# Side-chain replacements in a minibinder against SdhE

The target is the FAD assembly factor SdhE from unclassified Betaproteobacteria. The site spans a helix near its N-terminus and the following loop, where a tryptophan sits among positively charged side chains.

Target sequence: MDRAARSRLAWKCRRGLLELDLVLERFLQRHGSSVGDAELELLWELLDHDDTDLWEIVSGRSERYDPRLASVVARLRAG

Starting 71-residue minibinder: GDEELKELFEYFKELAKKYIVEGFGIIRYLFDSLFEAALDKGNEFLYKEVEEFFDEYLKEYKKKKLKLLQQ

This is the structural model for those sequences.
């Protein structure tokens, strides 16, 4: 993953909801270097959700997302 | 071009300082647009500065939001 792509991912992970921001920060620390290009595109799509919707998805309270995103949703839910 | 993006950045910073909590959604949207424009132009200096400012803005936003919830 090149520098610009890392910067965009980190940018999209900064959130106004504290719990969501912490979950995404942890994900980047643990897995950011292992994200492949295809997974990255899916992550960017998932991260375009607003804070409330994304938190409901990541916390497991909502399944309202494009089924193509299921793998990255599962990855964020696993921590 | 780049000069216009820098002018927008200065304006958005002033809005962010003025409307920290009540304007968050709009402020976030504006900074998303600015970050993406700087990234698309390859202006790494600018989008890094945008990142740095927004990180400080988020710290202030979360601090002030927490105080409001405690009232």
């Amino acid at each position: 993953m090149d520098r610009a792509a890392r910067s965009r991912l980190a940018w999209k992970c900064r959130r106004g909801l504290l719990e969501l921001d912490l979950v995404l920060e942890r994900f980047l620390q643990r897995h950011g270097s292992s994200v492949g290009d295809a997974e990255l595109e899916l992550l960017w799509e998932l991260l375009d959700h607003d804070d409330t919707d994304l938190w409901e998805i990541v916390s497991g309270r909502s399944e309202r997302y494009d089924p193509r995103l299921a793998s990255v949703v599962a990855r964020l839910r696993a921590g | 071009g780049d000069e216009e993006l820098k002018e927008l950045f200065e304006y958005f910073k002033e809005l962010a300082k003025k409307y920290i909590v009540e304007g968050f959604g709009i402020i976030r949207y504006l900074f998303d647009s600015l970050f993406e424009a700087a990234l698309d132009k390859g202006n790494e200096f600018l989008y890094k500065e945008v990142e740095e400012f927004f990180d400080e803005y988020l710290k202030e936003y979360k601090k002030k939001k927490l105080k409001l919830l405690q009232q």

All structures and binding outcomes described here come from computation, and none is measured. Each step modifies the working design, the best variant so far. Residues of SdhE are marked "target"; all others belong to the binder, which meets the site with helices 2 and 3.

## Along the target helix and loop

Step 1 makes the replacement F35V in helix 2, and the calculation favors it. Phenylalanine lies against target S7, R8 and W11, whereas valine reaches only the tryptophan. Y47 gains a hydrogen bond to the target S7 backbone and E36 settles against target R8, so adjustments by neighbours may explain the gain. V35 is carried forward.

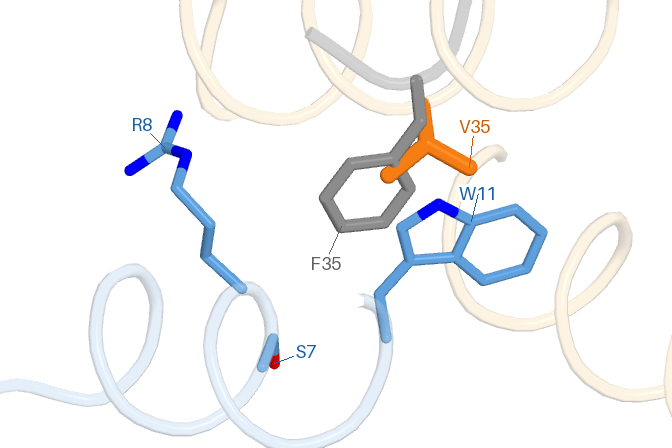
F35V beside target S7, R8 and W11, with the old side chain gray, the new one orange and target residues blue. Here and below, any dashes link polar atoms that lie close in one sampled model; the description keeps to bonds found in a majority of the models.

Step 2, Y47E/K62L in helix 3, gives a large predicted loss. Y47 hydrogen-bonds to the target S7 backbone and rests against target W11, while glutamate only grazes the serine. Leucine stays against target G16 and L18 but cannot keep the salt bridge from K62 to target D21. Either replacement could be responsible.

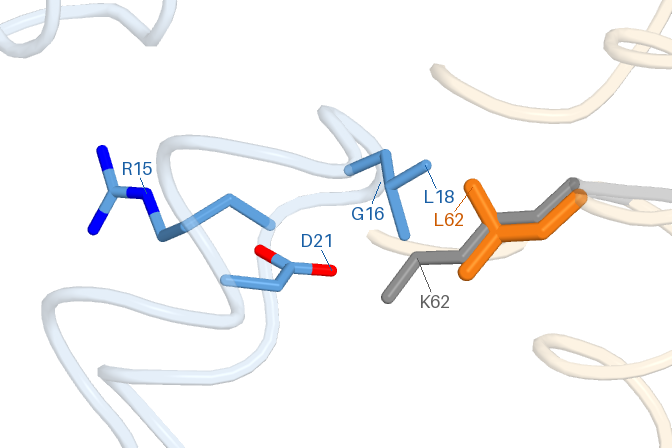
K62L with target R15, G16, L18 and D21.

In step 3, Y47S/K62Y, the modelled interaction gets much weaker. The short serine makes no lasting contact, and Y62 offers target D21 a hydrogen bond in place of a salt bridge. Together with step 2, this suggests that the ring at 47, the charge at 62, or both matter in this design.

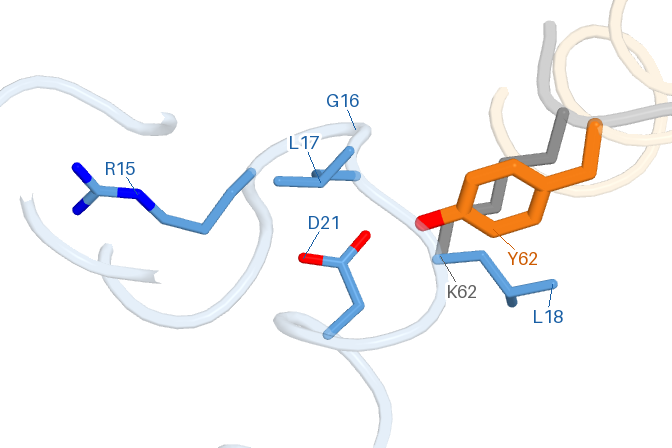
K62Y with target R15, G16, L17, L18 and D21.

Step 4 combines V35W/L39R in helix 2 with E44Q in helix 3, for a predicted gain. Tryptophan extends the valine's contact with target W11 to target S7 and R8. R39 hydrogen-bonds to the target A4 backbone, though it brings positive charge near target R8, where leucine had packed. Q44 gives up a salt bridge to target R3. Broader packing may outweigh these costs, but the contributions cannot be separated. All three replacements enter the working design.

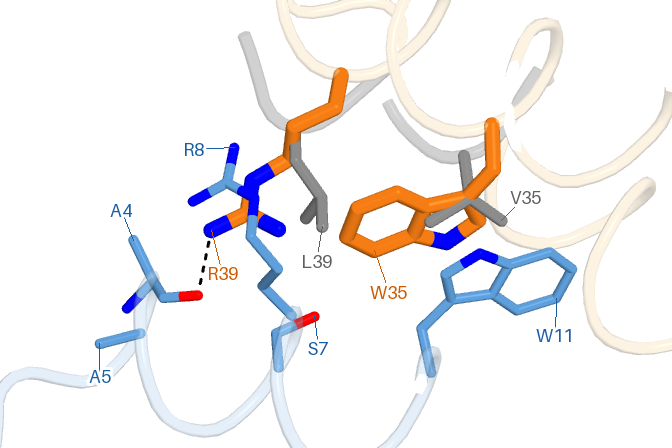
L39R and V35W with target A4, A5, S7, R8 and W11.

## Around target W11 and its charged neighbours

Step 5, E36W/D55E/L58E, is strongly disfavored by the calculation. In the working design, E36 pairs with target R8 and K12, D55 pairs with target R14, and L58 lies along target R14 and R15. The variant cannot be placed reliably, so lost charge pairing and nonpolar packing are only plausible causes.

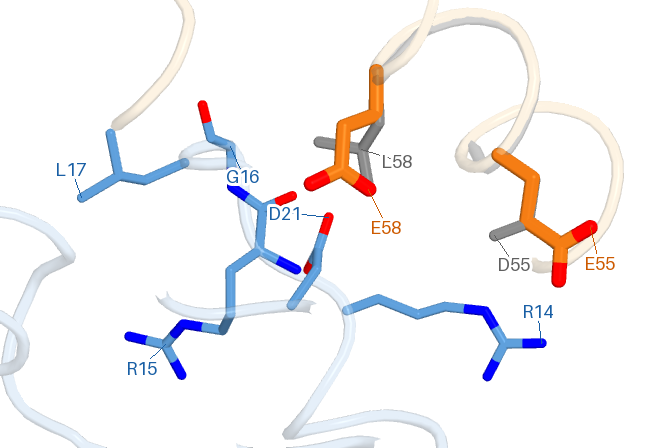
L58E and D55E laid onto the working design's pose, near target R14, R15 and D21.

Step 6 introduces R28E/E36Y in helix 2, and the predicted loss is large. R28 normally donates a hydrogen bond to the target K12 backbone, which glutamate cannot do, and tyrosine lacks the charge that pairs E36 with target R8 and K12. No dependable binding geometry emerges to distinguish these effects.

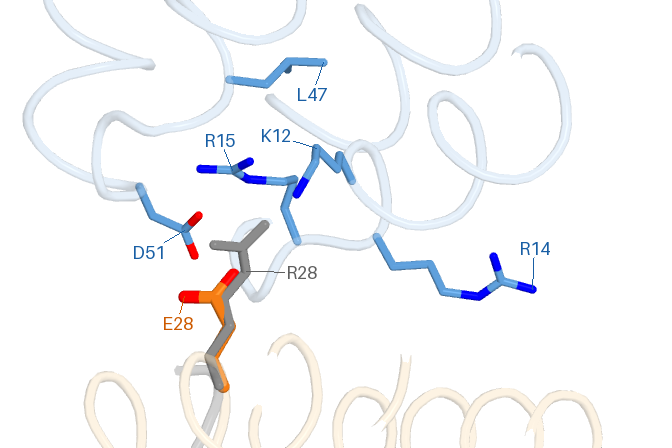
R28E overlaid on the working design's pose, near target K12, R14, R15 and D51.

With E51L in helix 3, step 7 makes the modelled interaction much weaker. E51 lies against target W11 and R14, and the leucine variant's position on the target is uncertain. An acid may suit this positive surface better than a branched hydrocarbon, although E51 shows no salt bridge.

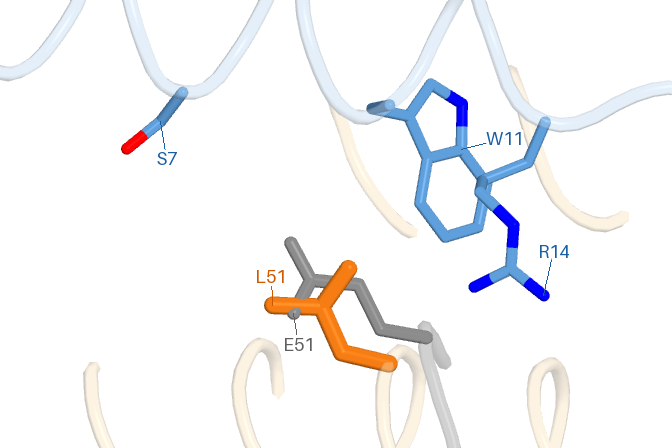
E51L with target S7, W11 and R14.

Step 8, W35Y, is disfavored by the calculation. Tyrosine keeps the contact with target W11 but loses those with target S7 and R8, and E51 slips off target R14. Reduced coverage may be costly here, though step 1 shows that a larger side chain at 35 is not always preferred.

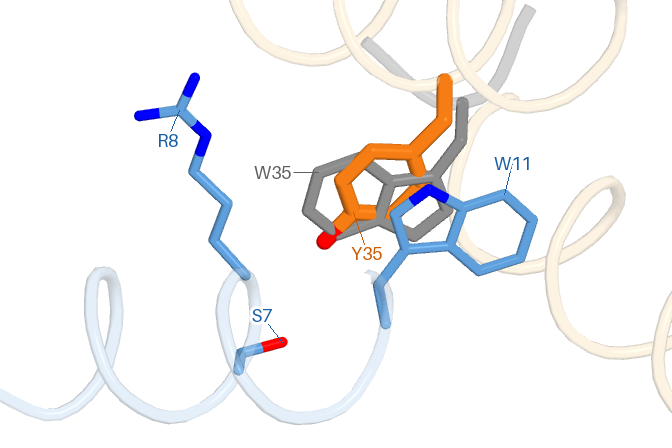
W35Y with target S7, R8 and W11.

Step 9, F24Q/R39H/F54D, brings a large predicted loss. F24 in helix 2 covers target G16, whereas glutamine only brushes target D51. Histidine stays against target A4 without the arginine's backbone hydrogen bond. In helix 3, D54 still touches target W11 and forms a salt bridge with target R14, which apparently cannot offset the missing rings and hydrogen bond.

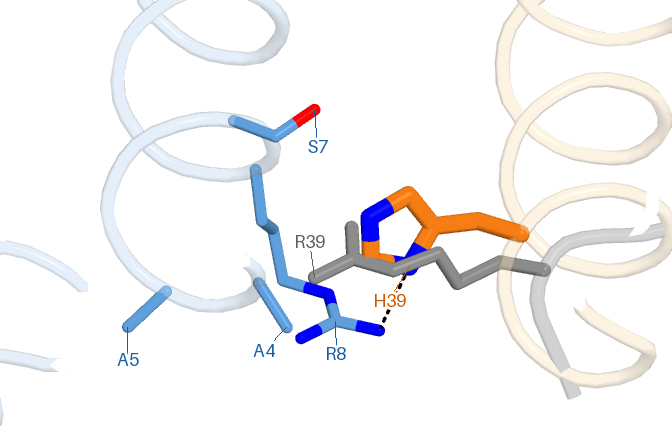
R39H with target A4, A5, S7 and R8.

The calculation strongly disfavors step 10, W35Y/F54I. Both original rings lie against target W11, and the variant yields no trustworthy complex. Since W35Y alone costs less, F54I probably adds to the damage, perhaps because isoleucine cannot reproduce a flat ring's fit against target W11 and R14.

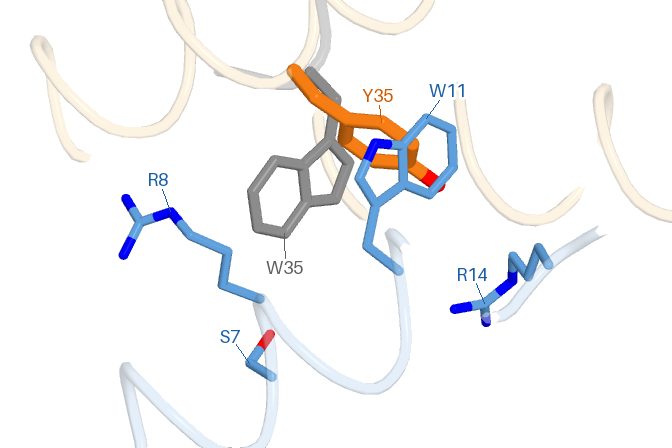
W35Y laid onto the working design's pose, with target S7, R8, W11 and R14.

Step 11, F54Y, leaves the modelled interaction essentially unchanged. Tyrosine meets target W11 and R14 as phenylalanine does, suggesting that the ring matters and the hydroxyl adds little. The working design keeps F54.

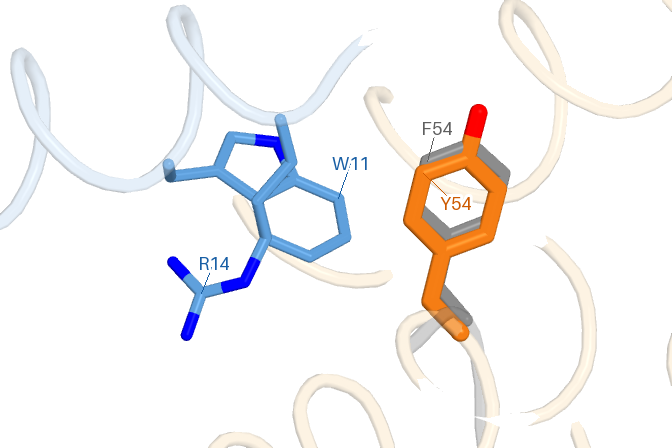
F54Y with target W11 and R14.

## Helix 2 and the target backbone

Step 12 makes R28E alone and produces a large predicted loss. Arginine hydrogen-bonds to the target K12 backbone and lies against target R15 despite their shared charge. Glutamate might seem a better partner for that residue, yet the variant has no reliable placement. The arginine's reach and hydrogen-bond donors probably matter more, and this replacement could by itself account for step 6.

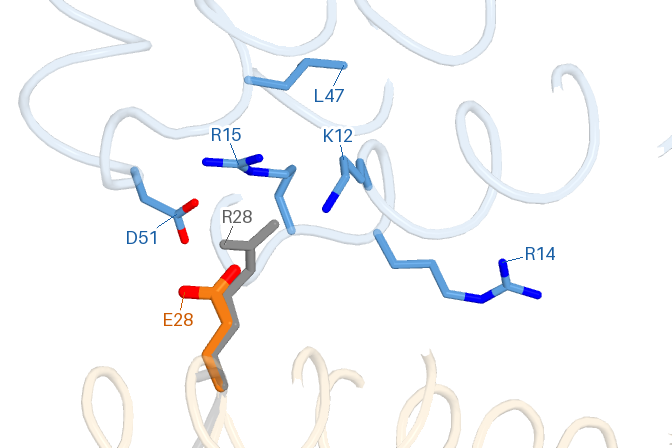
R28E superimposed on the working design's pose, with target K12, R14, R15 and D51.

In step 13, R28P, the modelled interaction gets weaker. Proline loses the hold on target K12 and R15, makes no persistent contact and may strain the helix. Its cost is smaller than glutamate's, hinting that negative charge here carries its own penalty.

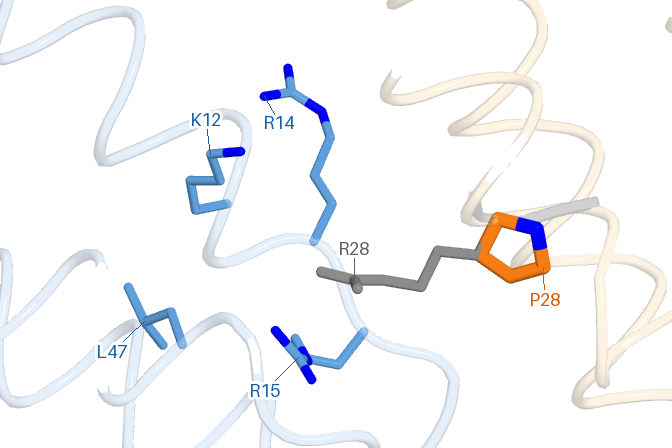
R28P with target K12, R14, R15 and L47.

Step 14, D32E, is strongly disfavored by the calculation. D32 hydrogen-bonds to target W11 and forms a salt bridge with target K12; with glutamate, the arrangement of the complex is unresolved. Because the charge is unchanged, the extra methylene probably spoils a closely spaced polar fit.

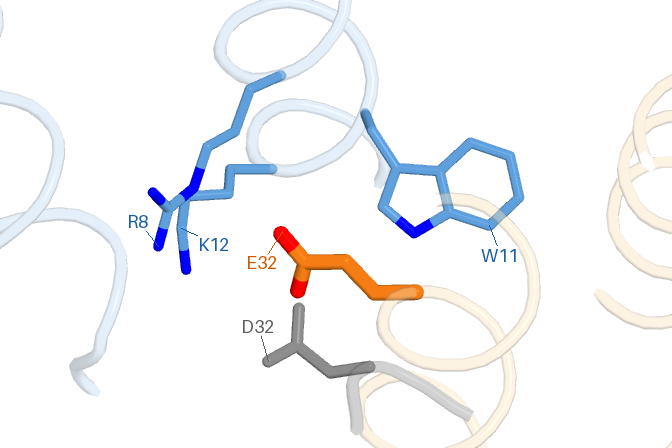
D32E with target R8, W11 and K12.

Step 15, F24H/R28E/L58T, gives a large predicted loss. The original residues line target K12 and R14 through G16, and the variant cannot be positioned with confidence. R28E is damaging enough alone that little can be inferred about the other replacements.

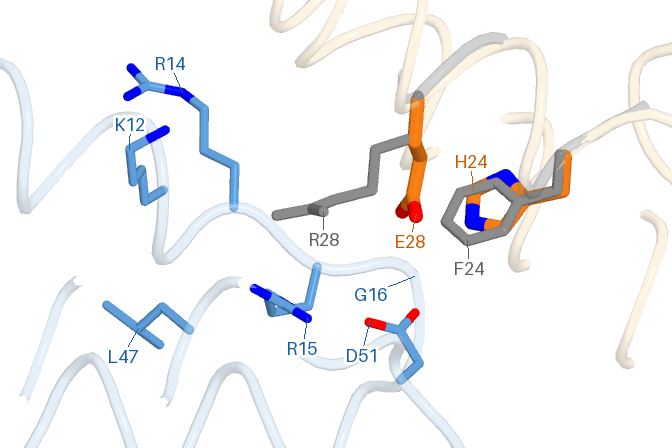
R28E and F24H laid onto the working design's pose, near target K12, R14, R15 and G16.

## The face bearing target R8 and W11

In step 16, W35Y/R39L, the modelled interaction gets stronger. Tyrosine trades the tryptophan's broader packing for a hydrogen bond to the target S7 backbone while staying against target W11. Leucine gives up the arginine's hydrogen bond but rests on target A4 and R8. Only position 39 differs from step 8, so R39L is beneficial alongside Y35, plausibly by relieving repulsion from target R8. Both replacements are carried forward.

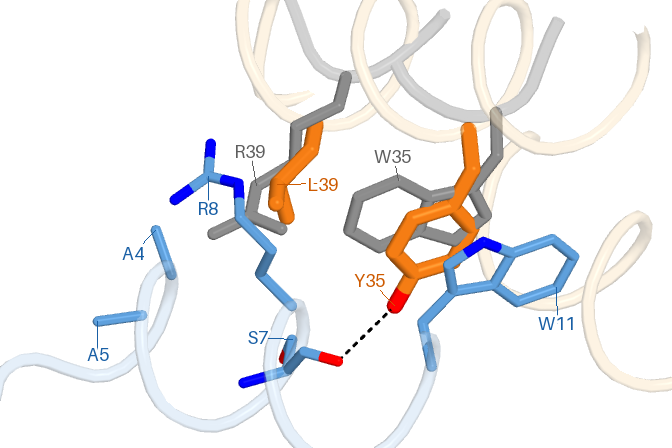
W35Y and R39L with target A4, A5, S7, R8 and W11.

Step 17, F31I/E36Q/F54Y, is strongly disfavored by the calculation. It removes the F31 ring from target W11 and the charge that pairs with target R8, leaving no credible model of the complex. F54Y is neutral in step 11, so suspicion falls on F31I, E36Q or both.

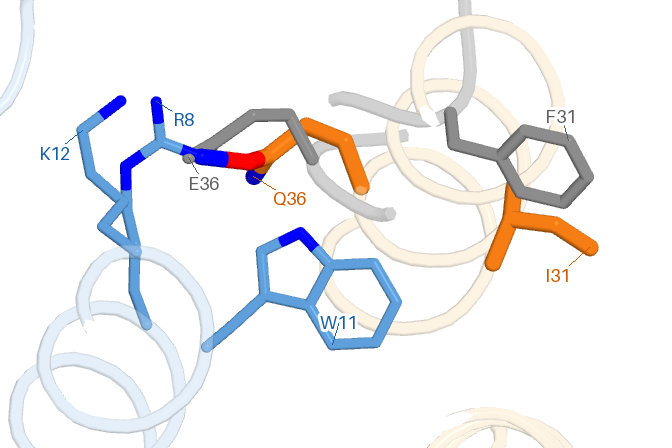
E36Q and F31I with target R8, W11 and K12.

Step 18, E36L/F54K/L58M, results in a large predicted loss. Leucine cannot keep the salt bridge to target R8, lysine replaces a ring on target W11 with positive charge, and methionine alters the surface facing target R14 and R15. Poorer charge matching is a plausible cause, but the variant's contacts cannot be assigned.

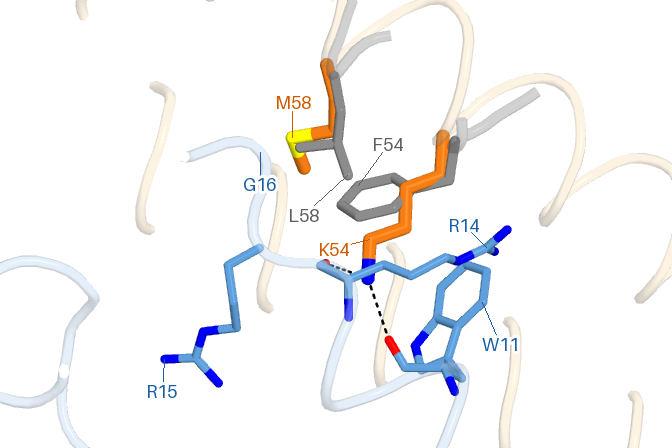
L58M and F54K with target W11, R14, R15 and G16.

## The interface as a whole

The best design overall comes from step 16. It differs from the start by F35Y/E44Q, with position 39 back at leucine, and shows a large predicted gain over it with a confidently modelled interface.

Final sequence: GDEELKELFEYFKELAKKYIVEGFGIIRYLFDSLYEAALDKGNQFLYKEVEEFFDEYLKEYKKKKLKLLQQ

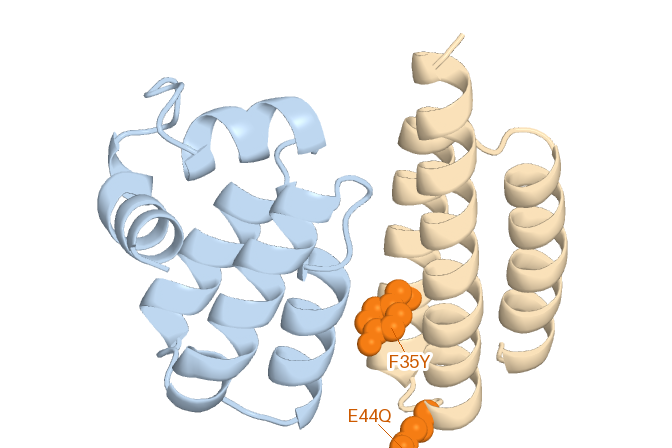
The final complex, with the target pale blue, the binder pale orange and the side chains that differ from the start as orange spheres.

The predictions favor a binder that surrounds target W11 with F31, Y35, V50, E51 and an aromatic ring at 54, either phenylalanine or tyrosine. Position 35 accepts several side chains, and tyrosine there does better with leucine than with arginine at 39. Single replacements give the clearest support to arginine at 28, bonding to the target backbone, the short aspartate at 32, bonding to target W11, and glutamate at 51.

Around this centre, the modelled interface pairs E36 and D40 with target R8, D55 with target R14, and K62 with target D21, while F24, L58 and Y61 cover the loop. These roles are less certain, since the positions change only in combinations or not at all. The predictions argue against glutamate or proline at 28, a longer acid at 32 and leucine at 51, and more tentatively against removing the charge at 36 or the ring at 54.